Client: The target is mitochondrial ATP synthase subunit s from Entelegynae: MLQYLNKCFISKTISSKRTFYQWLNTVFNKVDEQRIKDVGPDRAAAEWLLRCGASVKWKNKDKWVSDYNMLHMEFLPKNVIEEIDASDSCIMNVGFPYLKGLKHLKIIKLHKCSYIEDTCLSMLLAVKDSLQHLEIVSCGNVTDKGILSLARLTNLKLLYLYDLPEVTDREHCLLVLQNNLPKCKLSFPVIPEA

The starting nanobody, numbered sequentially along its chain, is: EVKLVESGGGLVQPGGSLRLSCAASGSISSLVIMGWYRQTPGKQRDLVADIMEAGITLYGDSVKGRFTISRDNTKNTVYLQMNSLKPEDTAVYYCYGMTRYVDEYWGQGTQVTVSS

Structure prediction before any mutation:
Amino acid sequence: MLQYLNKCFISKTISSKRTFYQWLNTVFNKVDEQRIKDVGPDRAAAEWLLRCGASVKWKNKDKWVSDYNMLHMEFLPKNVIEEIDASDSCIMNVGFPYLKGLKHLKIIKLHKCSYIEDTCLSMLLAVKDSLQHLEIVSCGNVTDKGILSLARLTNLKLLYLYDLPEVTDREHCLLVLQNNLPKCKLSFPVIPEA
Amino acid sequence: EVKLVESGGGLVQPGGSLRLSCAASGSISSLVIMGWYRQTPGKQRDLVADIMEAGITLYGDSVKGRFTISRDNTKNTVYLQMNSLKPEDTAVYYCYGMTRYVDEYWGQGTQVTVSS
């Protein structure tokens, strides 16, 4: 994997280098439909996730898979993704169509994901039938609109939201989510003052 | 199976303090959420506080600023420090745990009574 994918390209500057890394990240996220046909949706999604710095856990396995280069050695044809840990990864909206066809995906953690924004959250509808546990923490580009789109994920059982600085009306978001997801344990704690 | 064992309840005067403990044991020892609910007769269980494995806390409005939740992940134990207790805090307090697969577990409950 190129060094530019190590721990996601989090730009700390507003420069032409940030624009280049953003473009490069788009390329690494781009969906390859032929690859999905060749190896199936779970293998193709795992390749996308791992190259972007995320980790996956197979159904009925306890070990996290994080090393892209070891994927071909560890993948079995019956492996299906049950959990995604995208913490500190560079996944973004152009890659989210890889989630189509993941029929066993139950858990997604989105912690400190710089490229996650509202359209990514709306695209989680593709896995609404299986997704039960969603965490969104310290994602600086998520707004009220993205949070409200989660109300369509009617099979969610745990929704954990924290440290979302662009969500301006937290109470309204909670009200809407509670009304549409009454069986979901919903948590959106206030950040304590220093 | 996960088993939750509570301790620390009792009778206390208004303004007093109590500390509740709850230890998790069993085949699944890693709980993503641990916490406390309370129930008065004839009412539903209300959230008192919970805490994630990563240490992020949530408090019910009526206890914020008076109660402090903490957890020791190496002992699979959650603690509730209850200060400035009021008569309306009188309830049965239940330990709560949730696995990453959203399986829920409850303790047997411990009585806390705040009375002068």

Consultant: All structures and binding effects here are predictions from modelled interfaces, not measurements.

Client: What does p.Leu58Trp do in the binder's CDR2? Leu58 rests against the target's Ser187 and Pro189.

Consultant: It is predicted to weaken binding sharply. No reliable binding arrangement emerges, perhaps because the indole is too bulky here.

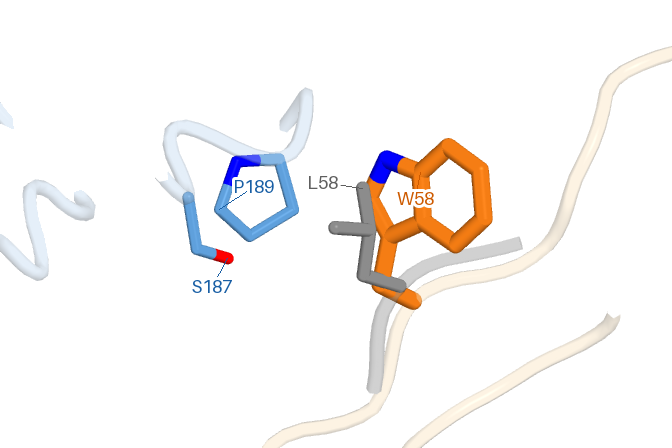
The p.Leu58Trp mutation near Ser187 and Pro189, with the old side chain gray, the new one orange and target residues blue. Here and below, any dashes link polar atoms that lie close in one sampled model; some don't hold up in repeat predictions, and the text doesn't count them.

Client: And p.Arg100Phe in CDR3? Arg100 forms a salt bridge with target Glu83, contacts Ile107, hydrogen-bonds through its backbone to His133 and sits near the like-charged Lys57.

Consultant: This is computed to be strongly unfavorable, with no convincing docking. Losing the salt bridge probably outweighs any relief from repulsion.

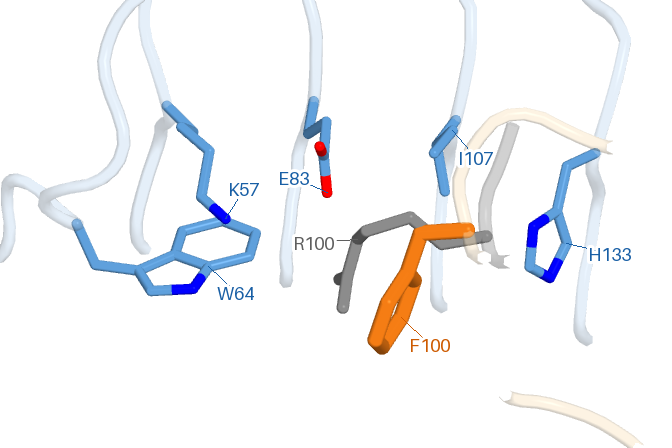
The p.Arg100Phe variant laid onto the earlier pose, near target Lys57, Glu83 and His133.

Client: What about p.Met52Arg in CDR2, where methionine lies against target Tyr160?

Consultant: By the model, this variant is much more likely to bind, and it becomes the current lead. Arg52 contacts target Lys185 and hydrogen-bonds to Ser187 and the Leu186 backbone, which may explain the gain. Elsewhere, binder Ile56 trades target Tyr162 for Pro189, binder Leu58 loses its packing against Pro189, and binder Asp50 loses its salt bridge to Lys185.

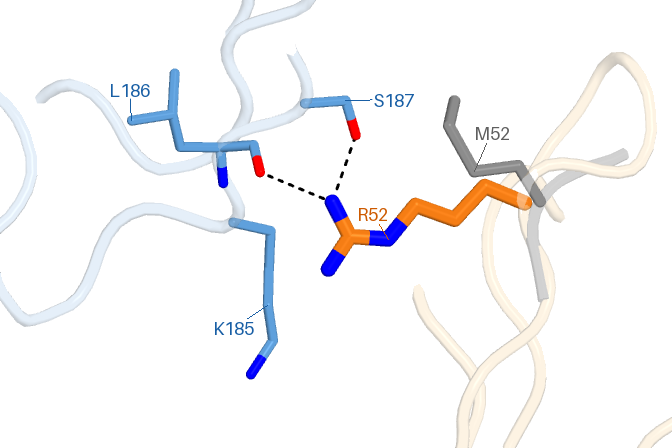
The p.Met52Arg mutation near target Lys185, Leu186 and Ser187, with the old binder laid onto the new pose.

Client: How does p.Val102Ser fare? This CDR3 valine nestles against target Gln132, Lys157 and Leu158.

Consultant: Predicted binding weakens greatly, and the model cannot place the binder with confidence. Small, polar serine probably gives up useful hydrophobic packing.

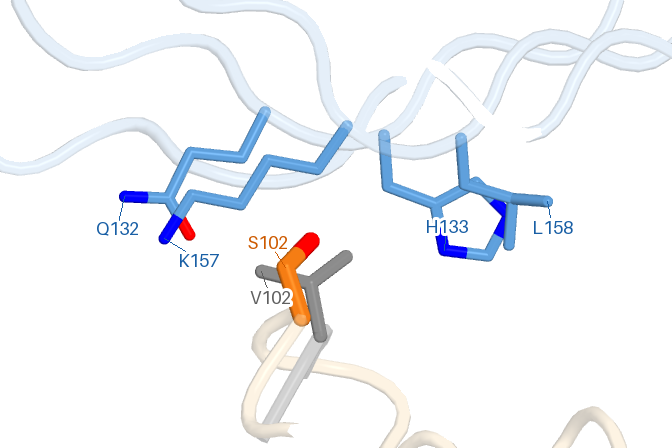
The p.Val102Ser mutation beside target Gln132, Lys157 and Leu158.

Client: In CDR1, Val32 only grazes target Leu158. What does p.Val32Ile do?

Consultant: It is computed to be unfavorable. Isoleucine does pack against Leu158, so the contacts don't explain the setback.

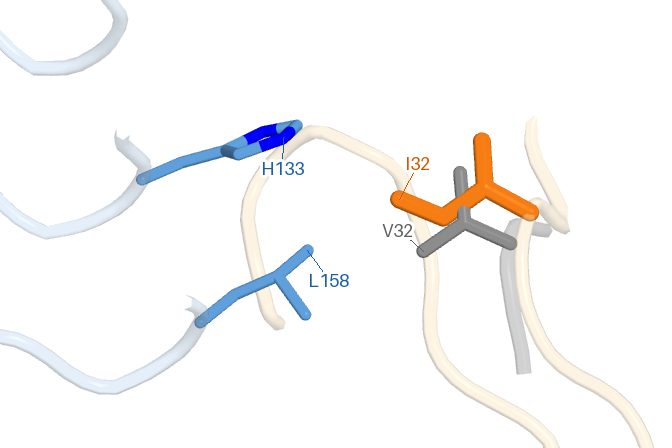
The p.Val32Ile mutation near target His133 and Leu158.

Client: Thr99 in CDR3 also just brushes target Leu158. What about p.Thr99Met?

Consultant: That variant is far less likely to bind, by the model, and has no dependable pose. So faint a contact explains little, though the branched threonine might help shape the loop.

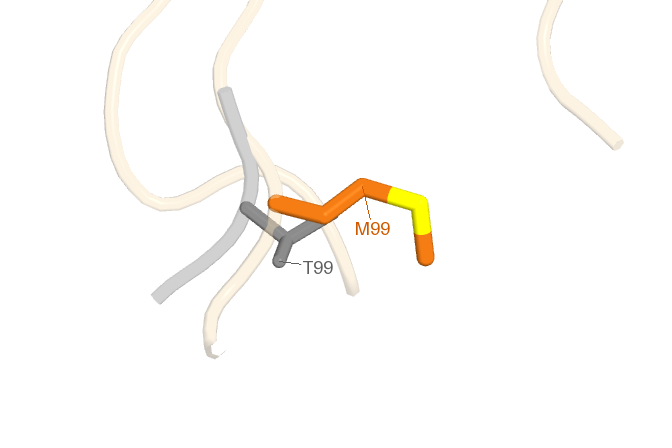
The p.Thr99Met mutation, with no target residue close enough to draw.

Client: And p.Val102Pro, replacing the valine that meets target Gln132, Lys157 and Leu158?

Consultant: It is predicted to strengthen binding and joins Arg52 in the current lead. Proline keeps all three contacts and may stiffen CDR3 while staying nonpolar. Neighboring binder Tyr101 gains a backbone hydrogen bond to target Lys106, giving up its hydrogen bond to Glu83 and its packing on Glu82 and Ile107.

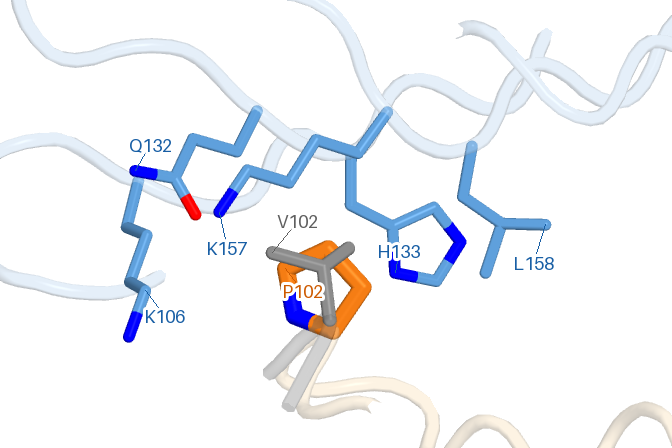
The p.Val102Pro mutation among target Lys106, Gln132, Lys157 and Leu158.

Client: What happens with p.Arg100Tyr? The arginine still pairs with target Glu83 near Lys57, with its backbone bonded to His133.

Consultant: The change is computed to be highly unfavorable, leaving the docking uncertain. Tyrosine adds a hydroxyl to phenylalanine's ring but still lacks a positive charge, which Glu83 seems to call for.

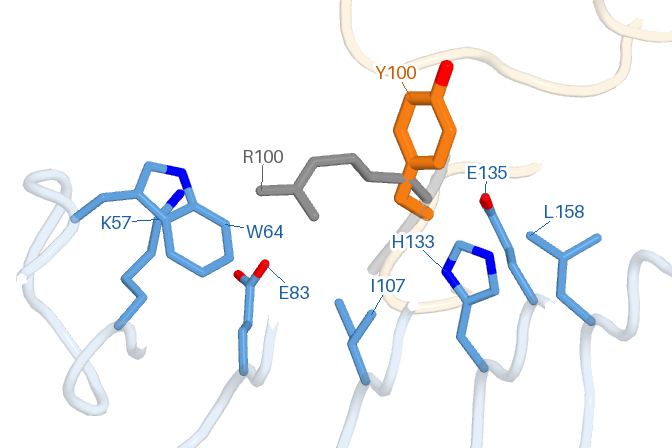
The p.Arg100Tyr variant laid onto the earlier pose, near target Lys57, Glu83 and His133.

Client: Ala54 in CDR2 has no consistent contact with the target. What does p.Ala54Asp do?

Consultant: The model rates this variant more likely to bind, so the current lead takes on Asp54. It has no consistent contact either, suggesting an indirect effect through the loop. Binder Arg52 exchanges its hydrogen bonds to target Leu186 and Ser187 for a salt bridge with Glu135 and packing on Tyr160. Binder Asp50 pairs with target Lys185 again.

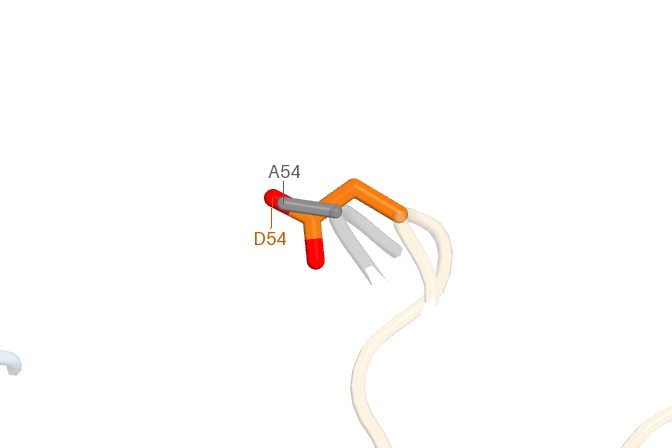
The p.Ala54Asp mutation, with the old binder laid onto the new pose and no target residue close enough to draw.

Client: With Arg52 now against target Glu135 and Tyr160, how about p.Arg52Glu?

Consultant: A large loss of binding is predicted. Glu52 hydrogen-bonds to target Ser187 instead, and binder Ile56 loses contact with target Tyr162. Reversing the charge likely turns attraction to Glu135 into repulsion.

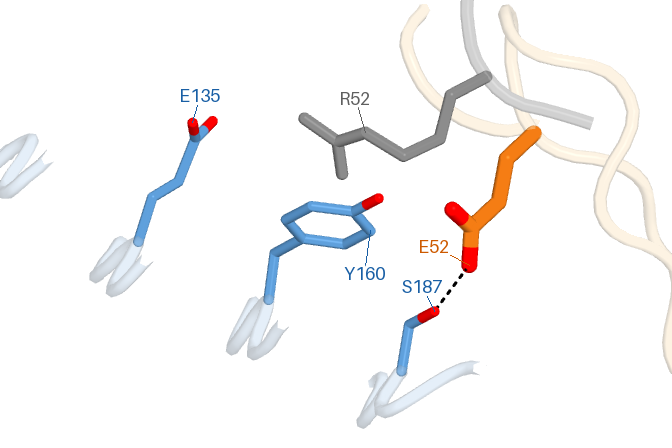
The p.Arg52Glu mutation near target Glu135, Tyr160 and Ser187.

Client: And p.Met98Ile in CDR3, where methionine touches target Leu158 and Lys185?

Consultant: It is computed to be about neutral, and the current lead keeps methionine. Isoleucine retains only the Leu158 contact, so hydrophobic packing there may be enough.

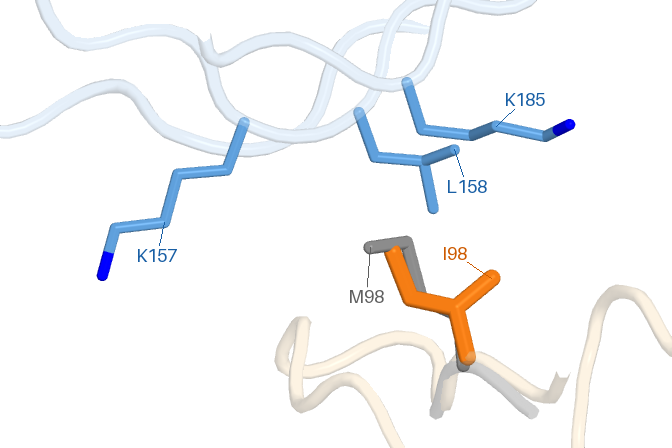
The p.Met98Ile mutation near target Lys157, Leu158 and Lys185.

Client: What about p.Ile33Gly? This CDR1 isoleucine leans on target Lys185.

Consultant: Binding becomes much less likely, by the model, which finds no trustworthy arrangement. Glycine removes the side chain that meets the lysine and may also loosen the backbone.

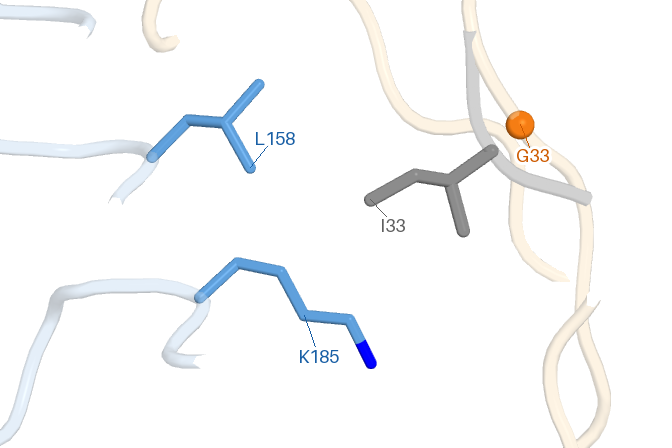
The p.Ile33Gly variant laid onto the earlier pose, near target Leu158 and Lys185.

Client: Tyr96, at the base of CDR3, also lies against target Lys185. How does p.Tyr96Trp compare?

Consultant: It is predicted to weaken binding substantially. Tryptophan still contacts Lys185, so the cause is unclear, though the larger ring may fit less well.

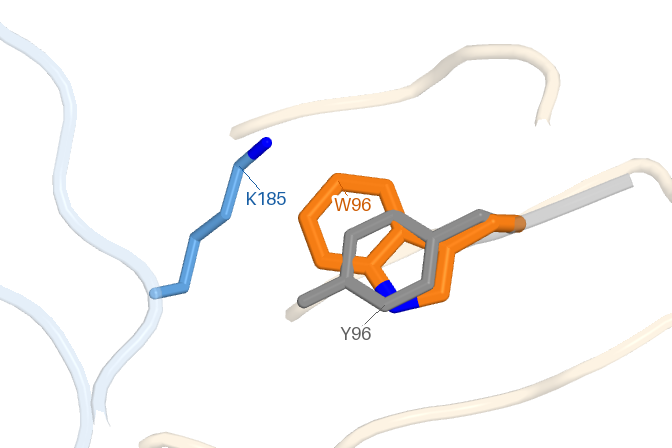
The p.Tyr96Trp mutation beside target Lys185.

Client: And p.Pro102Glu? The proline now contacts target Gln132, His133, Lys157 and Leu158.

Consultant: This is computed to be very unfavorable, with no well-defined complex. Despite nearby Lys157, glutamate fares poorly, as serine did, suggesting that this patch prefers a compact nonpolar residue.

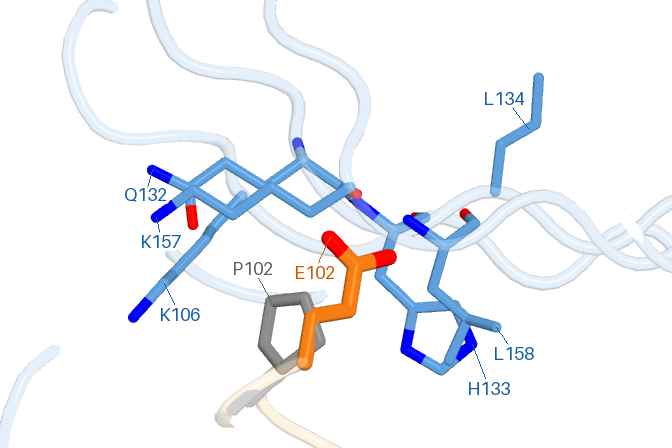
The p.Pro102Glu variant laid onto the earlier pose, near target Gln132, His133, Lys157 and Leu158.

Client: What does p.Ile56Leu do in CDR2, where isoleucine sits against target Tyr162 and Pro189?

Consultant: Predicted binding drops steeply. Leucine keeps Tyr162 but contacts Tyr160 in place of Pro189. The two side chains are similarly hydrophobic, so the branching pattern probably matters.

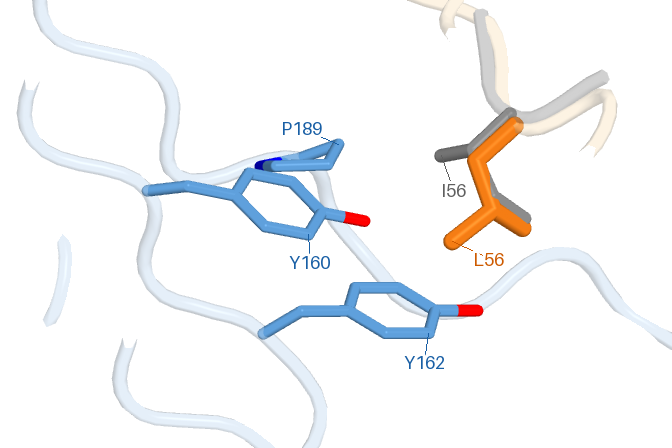
The p.Ile56Leu mutation among target Tyr160, Tyr162 and Pro189.

Client: And p.Leu58Glu? In the current lead, Leu58 only skims target Ser187 and Pro189.

Consultant: Predicted binding is essentially unchanged, so leucine stays. Glutamate hydrogen-bonds to Ser187 and contacts Pro189 without a net gain. This position seems to tolerate a flexible polar side chain, though tryptophan's bulk did not suit the starting design.

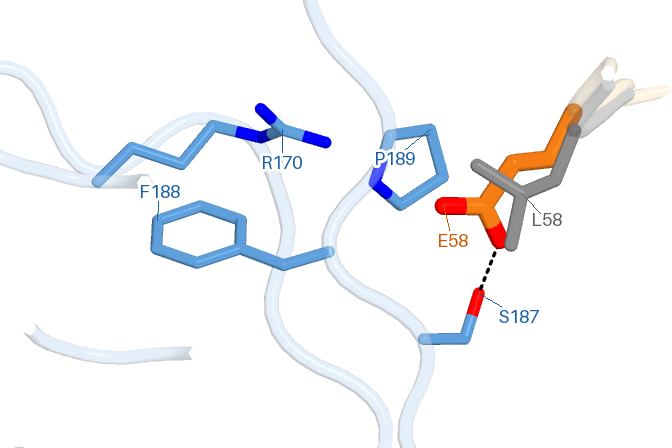
The p.Leu58Glu mutation near target Ser187 and Pro189.

Client: Which design comes out best overall?

Consultant: The one carrying p.Met52Arg, p.Ala54Asp and p.Val102Pro. It has a confidently modelled interface and is predicted to bind far better than the start.

Its sequence is: EVKLVESGGGLVQPGGSLRLSCAASGSISSLVIMGWYRQTPGKQRDLVADIREDGITLYGDSVKGRFTISRDNTKNTVYLQMNSLKPEDTAVYYCYGMTRYPDEYWGQGTQVTVSS

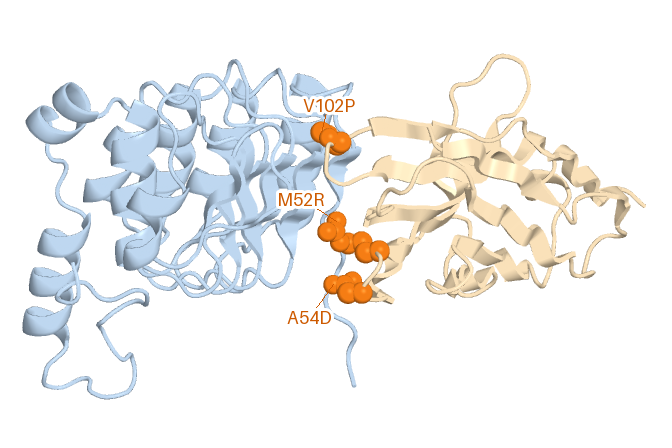
The whole final complex, with the target pale blue, the binder pale orange and the side chains at mutated positions 52, 54 and 102 as orange spheres.

Client: So what does this target want from a binder?

Consultant: The predictions favor arginines at binder positions 52 and 100, paired with target Glu135 and Glu83 respectively. Target Lys185 is the hub, held by a salt bridge from binder Asp50, a hydrogen bond from framework Tyr37, and packing from Ile33, Tyr96 and Met98. Positions 37 and 50 were not varied, and isoleucine serves about equally well at 98.

They also favor nonpolar residues of the appropriate shape: binder Pro102 against target Gln132, His133, Lys157 and Leu158, and binder Ile56 against target Tyr162 and Pro189. Aspartate at binder position 54 appears to help indirectly.

In the binder, the predictions argue against aromatics at 100, a reversed charge at 52, polar residues at 102, glycine at 33 and leucine at 56. Larger side chains at 32, 58, 96 and 99 also fare worse, so added bulk or an extra contact is no guarantee of a better design.